The target is fructose-bisphosphatase, from Pentapetalae; the binder is a minibinder of 64 residues.

Target sequence: MYGEFVLTQENMQTPKAGKIYAFNEGNYQLWDDNLKKYIDDLKDPGPSGKPYSARYIGSLVGDFHRTLLYGGIYGYPRDKKSKNGKLRLLYECAPMSFIVEQAGGKGSDERQRVLDITPTEIHQRVPLYIGSVEEVEKLEKYLA

Starting binder sequence: MSKKEEKLLELLFKLIDKSKKLIKEYEKEDGDKDGPEISPEFLAKFKKLFREASKEFDKIMKED

Predicted complex (target, then binder):
Amino acid sequence: MYGEFVLTQENMQTPKAGKIYAFNEGNYQLWDDNLKKYIDDLKDPGPSGKPYSARYIGSLVGDFHRTLLYGGIYGYPRDKKSKNGKLRLLYECAPMSFIVEQAGGKGSDERQRVLDITPTEIHQRVPLYIGSVEEVEKLEKYLA
Amino acid sequence: MSKKEEKLLELLFKLIDKSKKLIKEYEKEDGDKDGPEISPEFLAKFKKLFREASKEFDKIMKED
Repeated sequence: MYGEFVLTQENMQTPKAGKIYAFNEGNYQLWDDNLKKYIDDLKDPGPSGKPYSARYIGSLVGDFHRTLLYGGIYGYPRDKKSKNGKLRLLYECAPMSFIVEQAGGKGSDERQRVLDITPTEIHQRVPLYIGSVEEVEKLEKYLA
Repeated sequence: MSKKEEKLLELLFKLIDKSKKLIKEYEKEDGDKDGPEISPEFLAKFKKLFREASKEFDKIMKED
């Protein structure tokens, strides 16, 4: 579907890593245990780790802009009430994933690159995780 | 590079808006009683939209 869109420039606008996370933690009780564990570990990574900073604005555009500039990870996960997430694949997740990839970051639905998803419905929803490559990959390992 | 950042955000908004418009055109033309199914022709138009956005991104990054 979108698999032909590959990063063609080494644009390092978005840092490859960043210790910032942006999730709506008001939904924490609705998350799967793996996602809870991921967030818990960001807050308390143990004696050798550095805790992440929480930077959730609550505006899709605002959280996207900060993530693009300073790196880290923004997530709009699936949960018990929204089994496939809330954001729309074709007109929200794909555009956001496209721009973040052009800037050297990554966009994932937890299982695969958003731009590799074959859409099955026009208004299809998927979870979205965008940000620094290393931070998105770290989340993917937790949710695998 | 505040200027490039503004242009990249404008590109994002433009891409979102064009994606929504393409979907509305597709829903209007399809006339499917149960909702539109995704056709190869629709996907080709969507891919073209993103190819055009890729070219615009390249122009933004080469400006200075």

No binding measurement informs anything below: the structures and every effect described are computed predictions.

The first round makes two substitutions in the starting design, which serves as the first incumbent: I23V, late in the binder's helix 1, and P36G, in the loop between its helices. I23V/P36G ranks better and becomes the incumbent. I23 lies against the target's L90, Y91 and I122, and V23 keeps all three contacts with a smaller side chain. P36 rests on the target's I122; G36, with no side chain to offer, only grazes T120 and E121. The contacts don't show where the gain comes from, and the two substitutions can't be separated. The round does suggest that a slimmer hydrophobic residue is enough at 23 and that the proline contact at 36 is dispensable.

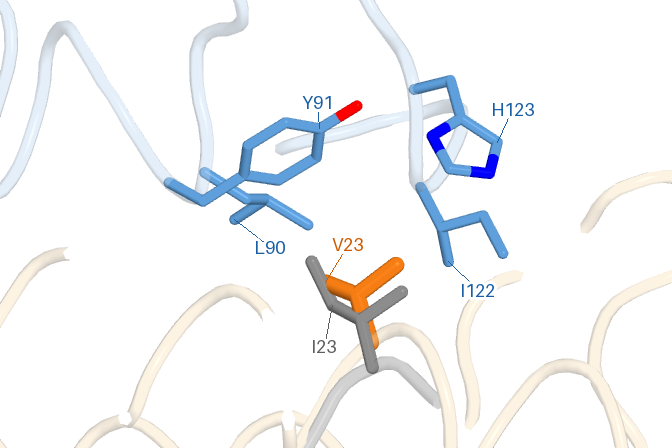
Close-up of I23V, with the old side chain in gray, the new one in orange and the target's L90, Y91, I122 and H123 in blue. The close-ups each come from a single predicted structure, whose polar contacts are dashed; a bond that most other predictions lack is treated as absent in the text.

The next round is a single substitution in the middle of helix 1, L15Y. It is a large predicted loss, and the incumbent stays. L15 packs against the target's P95 and F98, whereas Y15 has only a marginal contact with P95. Two neighboring contacts go as well: the binder's V23 and F42 both come away from the target's L90. A likely reason is size, since tyrosine is bulkier than leucine and seems not to fit where the leucine sat.

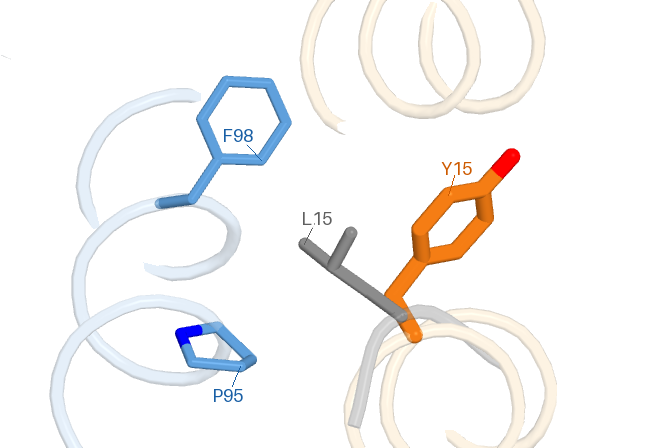
Close-up of L15Y beside the target's P95 and F98.

L9H/K20M/F50L changes two helix 1 positions and one in the middle of helix 2. Together they rank worse than the incumbent. L9 sits on the target's F64 and H65, while H9 touches V61 instead. K20 lies along the target's Y91, and M20 does the same. F50 covers Y2, F5, A94, P95 and F98 of the target; L50 keeps Y2, F5 and F98 but loses A94 and P95. A few contacts appear elsewhere, among them a hydrogen bond from the binder's S54 to the target's Q102, but L12, L15 and I38 each give one up. The smaller, non-aromatic side chain at 50 may contribute to the loss, though three substitutions made together leave the blame shared.

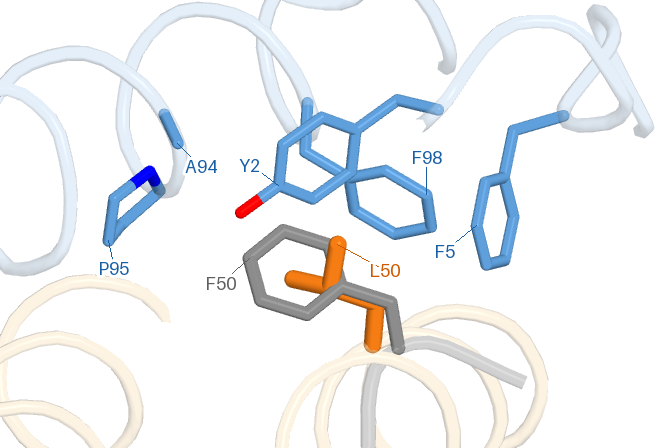
Close-up of F50L beside the target's Y2, F5, A94, P95 and F98.

L12W tests a larger side chain near the center of helix 1. It is predicted to be harmless, ranking level with the incumbent, which is kept. L12 already reaches the target's F64, P95, M96 and I99. W12 holds all four and adds V61, while the binder's L8 gains I99 and its F46 gains A94. More hydrophobic contact brings no predicted benefit here, perhaps because leucine already fills the site well.

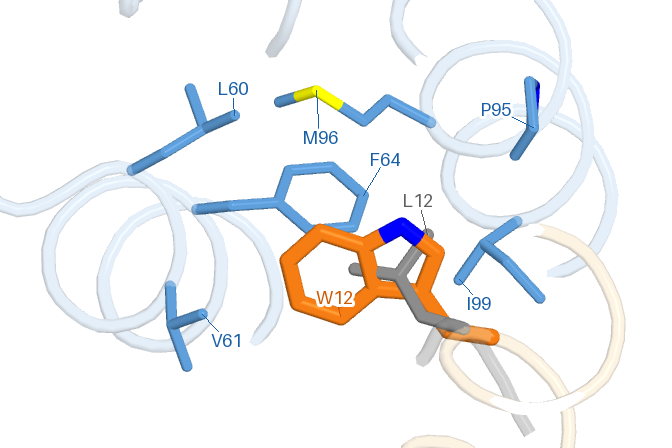
Close-up of L12W beside the target's L60, V61, F64, P95, M96 and I99.

E27F/K47Y pairs a substitution at the end of helix 1 with one in helix 2. It is expected to reduce affinity greatly, so the incumbent stands. E27 packs on the target's I122 and H123 and hydrogen-bonds to H123; F27 keeps only I122. K47 lies against the target's M1 and E4, and Y47 leaves both for a faint touch on P119. Each substitution removes a polar or charged side chain from a polar neighbor, which probably costs something at both places, but the round can't say how much belongs to each.

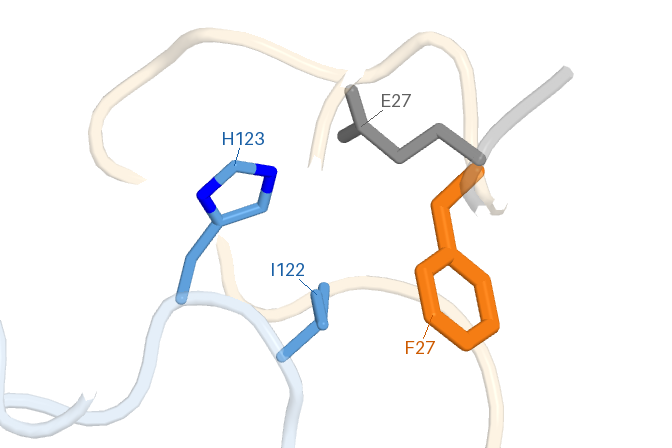
Close-up of E27F beside the target's I122 and H123.

F13W/E27R/F57Y spans both helices, with 57 near the end of helix 2. The set ranks worse than the incumbent. W13 packs on the target's V61 just as F13 does. R27 loses the hydrogen bond to H123 and the contact with I122, keeping only a slight touch on H123. F57 packs on the target's Q9 and Q102; Y57 drops Q9 but adds a hydrogen bond to the backbone of Q102. The binder's F42 also loses L90. The missing glutamate is a reasonable suspect, since its hydrogen bond disappears with phenylalanine at 27 too, but neither round tests that position alone.

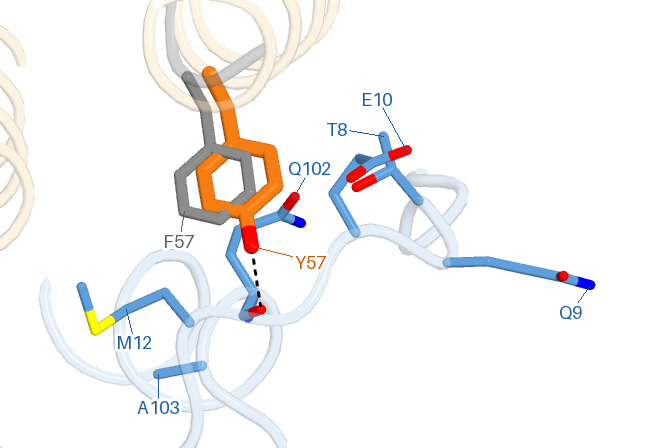
Close-up of F57Y beside the target's T8, Q9, E10, M12, Q102 and A103.

L8V is a single substitution near the start of helix 1. It ranks better and becomes the incumbent. L8 has no lasting contact with the target, while V8 packs on the target's M12, and the binder's F57 picks up A103. The predicted gain belongs to this substitution alone. The smaller side chain may simply settle better against M12.

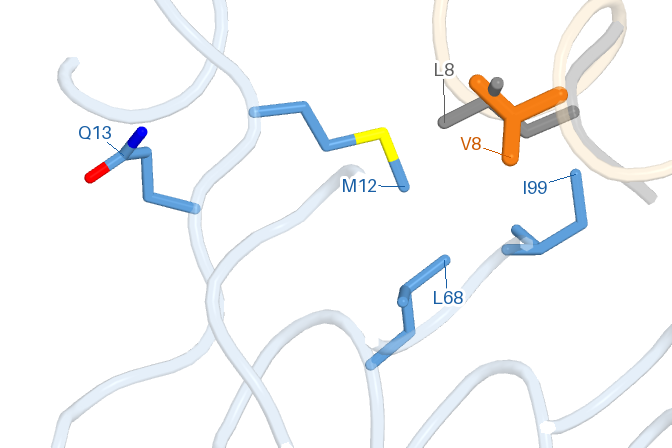
Close-up of L8V beside the target's M12, Q13, L68 and I99.

L15I returns to the middle of helix 1 with a side chain of the same size as leucine. The result is no real change in rank, and the incumbent remains. L15 now packs on the target's P95, and I15 touches P95, F98 and I99. The binder's K4 also gains a hydrogen bond to the backbone of the target's E10. These extra contacts bring no predicted advantage, and the contacts don't explain why. Set beside L15Y, the result suggests that 15 accepts an aliphatic residue of leucine's size but not a large aromatic one.

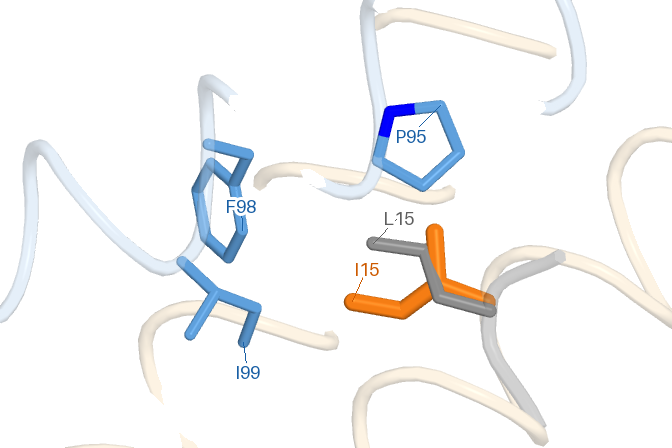
Close-up of L15I beside the target's P95, F98 and I99.

K20P places a proline within helix 1. It is a large predicted loss, and the incumbent is unchanged. P20 still packs on the target's Y91, as K20 does, so the direct contact isn't the problem. Around it, though, the binder's L9 loses F64, S19 loses Y91 and E27 loses I122, while L15 gains I99. Proline disrupts helices, and that is the likely cause: the damage reaches well beyond the substituted residue.

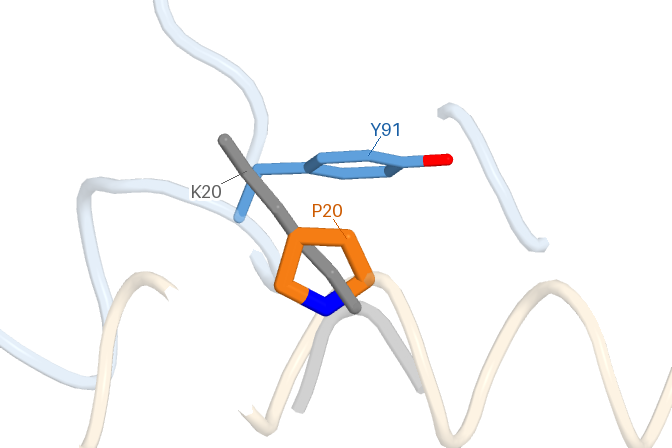
Close-up of K20P beside the target's Y91.

I16M/S54K/F57W alters one residue in helix 1 and two in helix 2. The combination is predicted to be helpful and becomes the incumbent. I16 packs on the target's P95, and M16 adds E92. S54 touches F98; K54 touches F98 and Q102. F57 packs on Q102 and A103, and W57 adds I99. The only contact lost is between the binder's L9 and the target's F64. All three new side chains are longer or larger and each reaches one more target residue, which may be why the set ranks better, but no single one can claim the gain.

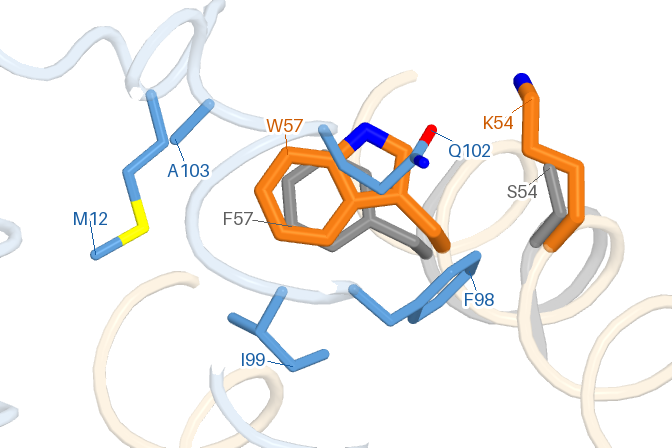
Close-up of F57W and S54K beside the target's M12, F98, I99, Q102 and A103.

K4R/V8L/K54L works at the start of helix 1 and in helix 2. It ranks worse, and the incumbent holds. K4 has a slight contact with the target's E10 and N11, which R4 loses. V8 packs on M12, while L8 turns to I99, Q102 and A103. K54 spans F98 and Q102; L54 keeps only F98. The binder's W57 gives up I99 and A103, and its M61 gives up N11. L8 now occupies some of the surface that W57 covered, so the two may compete for it. The loss also agrees with the earlier gain from valine at 8, though it can't be assigned to one substitution.

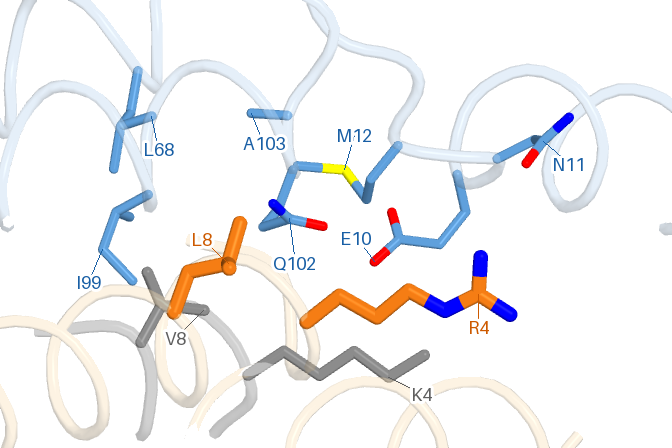
Close-up of V8L and K4R beside the target's E10, N11, M12, L68, I99, Q102 and A103.

L9M/M61Q touches both helices, with 61 close to the binder's C-terminus. The pair is predicted to be harmless but no better than the incumbent, which stays. L9 packs on the target's H65, and M9 adds F64. M61 packs on N11 and M12; Q61 keeps N11 and exchanges its packing on M12 for a hydrogen bond to that residue's backbone. W57 gains M12. A polar side chain at 61 seems able to replace a hydrophobic one, probably because the backbone there offers it a partner.

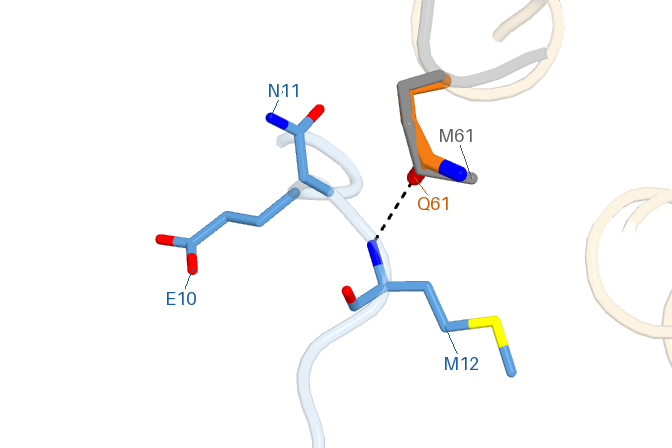
Close-up of M61Q beside the target's E10, N11 and M12.

F46Y/W57F makes two aromatic exchanges in helix 2. No clear change in affinity is expected, and the incumbent is retained. F46 packs on the target's L90; Y46 does too and adds a hydrogen bond to L90's backbone. W57 covers I99, Q102 and A103, whereas F57 holds only Q102. The binder's L9 regains F64. The new hydrogen bond may offset the smaller ring at 57, or neither substitution may matter much.

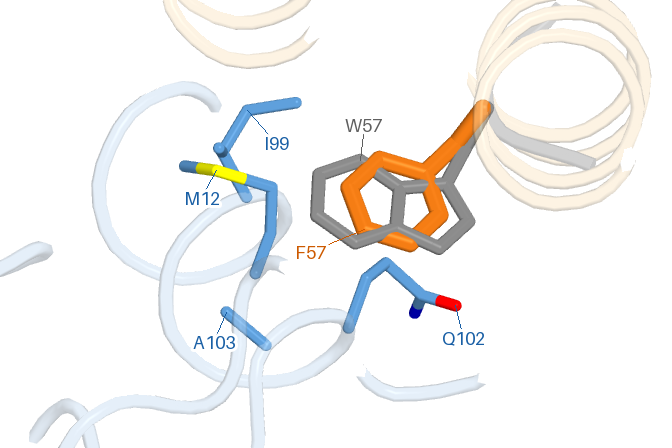
Close-up of W57F beside the target's M12, I99, Q102 and A103.

E5L/L11K/K54F changes two helix 1 positions and one in helix 2. It is a large predicted loss against the incumbent. E5 packs on the target's M12 and L69, and L5 adds H65. L11 packs on I99, but K11 has no lasting contact with the target. F54 keeps both of K54's partners, F98 and Q102. Elsewhere, the binder's M1 loses H65, V8 loses M12 and W57 loses A103. The clearest local fault is at 11, where a charged side chain replaces a hydrophobic one that packed on isoleucine, but the other two substitutions may share the cost.

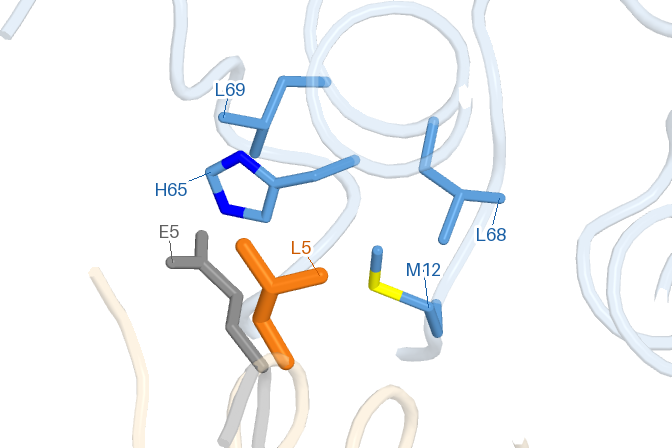
Close-up of E5L beside the target's M12, H65, L68 and L69.

L9M/I38V/F46Y combines positions in helix 1, the loop and helix 2. It ranks about level with the incumbent, which is kept. M9 again adds F64 to H65. V38 keeps every contact of I38, on the target's P119, T120, E121 and I122. Y46 again adds its hydrogen bond to the backbone of L90. The loss of a little bulk at 38 appears to be tolerated, and the added contacts at 9 and 46 again bring no visible gain.

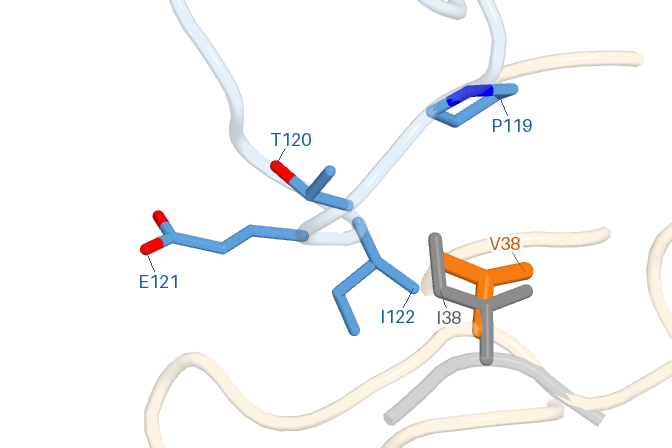
Close-up of I38V beside the target's P119, T120, E121 and I122.

Y26H/F46Y pairs a substitution near the end of helix 1 with one in helix 2. It is predicted to be harmless, with no meaningful shift from the incumbent. Y26 and H26 both pack on the target's I122, and Y46 forms the same backbone hydrogen bond to L90 as before. With the contact at 26 preserved, the even result is unsurprising.

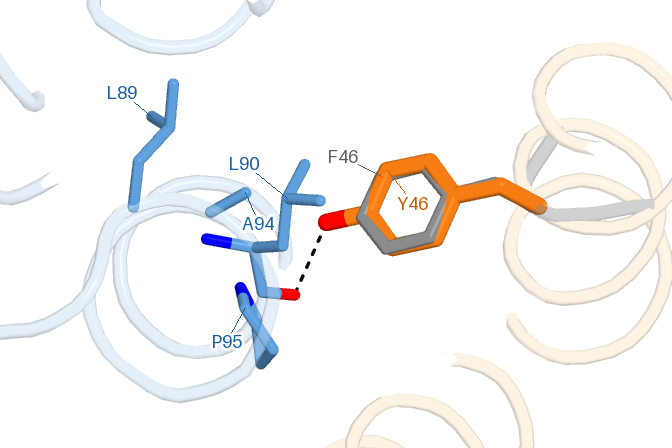
Close-up of F46Y beside the target's L89, L90, A94 and P95.

The overall best is therefore the incumbent set by I16M/S54K/F57W, which also carries I23V, P36G and L8V. It ranks far better than the starting design, and the model is confident in its predicted interface.

Final binder sequence: MSKKEEKVLELLFKLMDKSKKLVKEYEKEDGDKDGGEISPEFLAKFKKLFREAKKEWDKIMKED

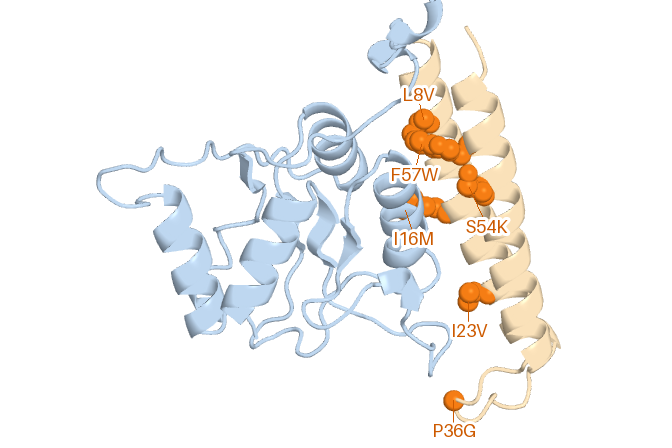
The whole final complex, with the target in pale blue, the binder in pale orange and the side chains that differ from the start as orange spheres.

What this target wants, as far as the predictions show, is a mostly hydrophobic face built from both helices. Along helix 1, they favor leucine at 12 and leucine or isoleucine at 15, against the target's P95 and its neighbors; tryptophan at 12 adds nothing, and tyrosine at 15 is strongly disfavored. Valine suits 8, beside M12, and valine also works at 23, against L90, Y91 and I122. At 11, a hydrophobic residue facing I99 looks safer than lysine, though that rests on a combined round. Leucine and methionine appear interchangeable at 9.

In helix 2, phenylalanine at 50 covers A94, P95 and F98 and is best kept, while 46 takes phenylalanine or tyrosine against L90. A large aromatic residue at 57 and lysine at 54 belong to the best design, but their separate worth is unproven, as is that of methionine at 16. In the loop, isoleucine or valine at 38 fits the stretch from P119 to I122.

The clearest polar feature is glutamate at 27, hydrogen-bonded to H123; both rounds that replace it rank worse, each with other substitutions present. The firmest warnings come from single substitutions: avoid proline at 20, within helix 1, and a bulky aromatic residue at 15. Extra contacts alone are a poor guide, since several rounds gain them without any predicted improvement.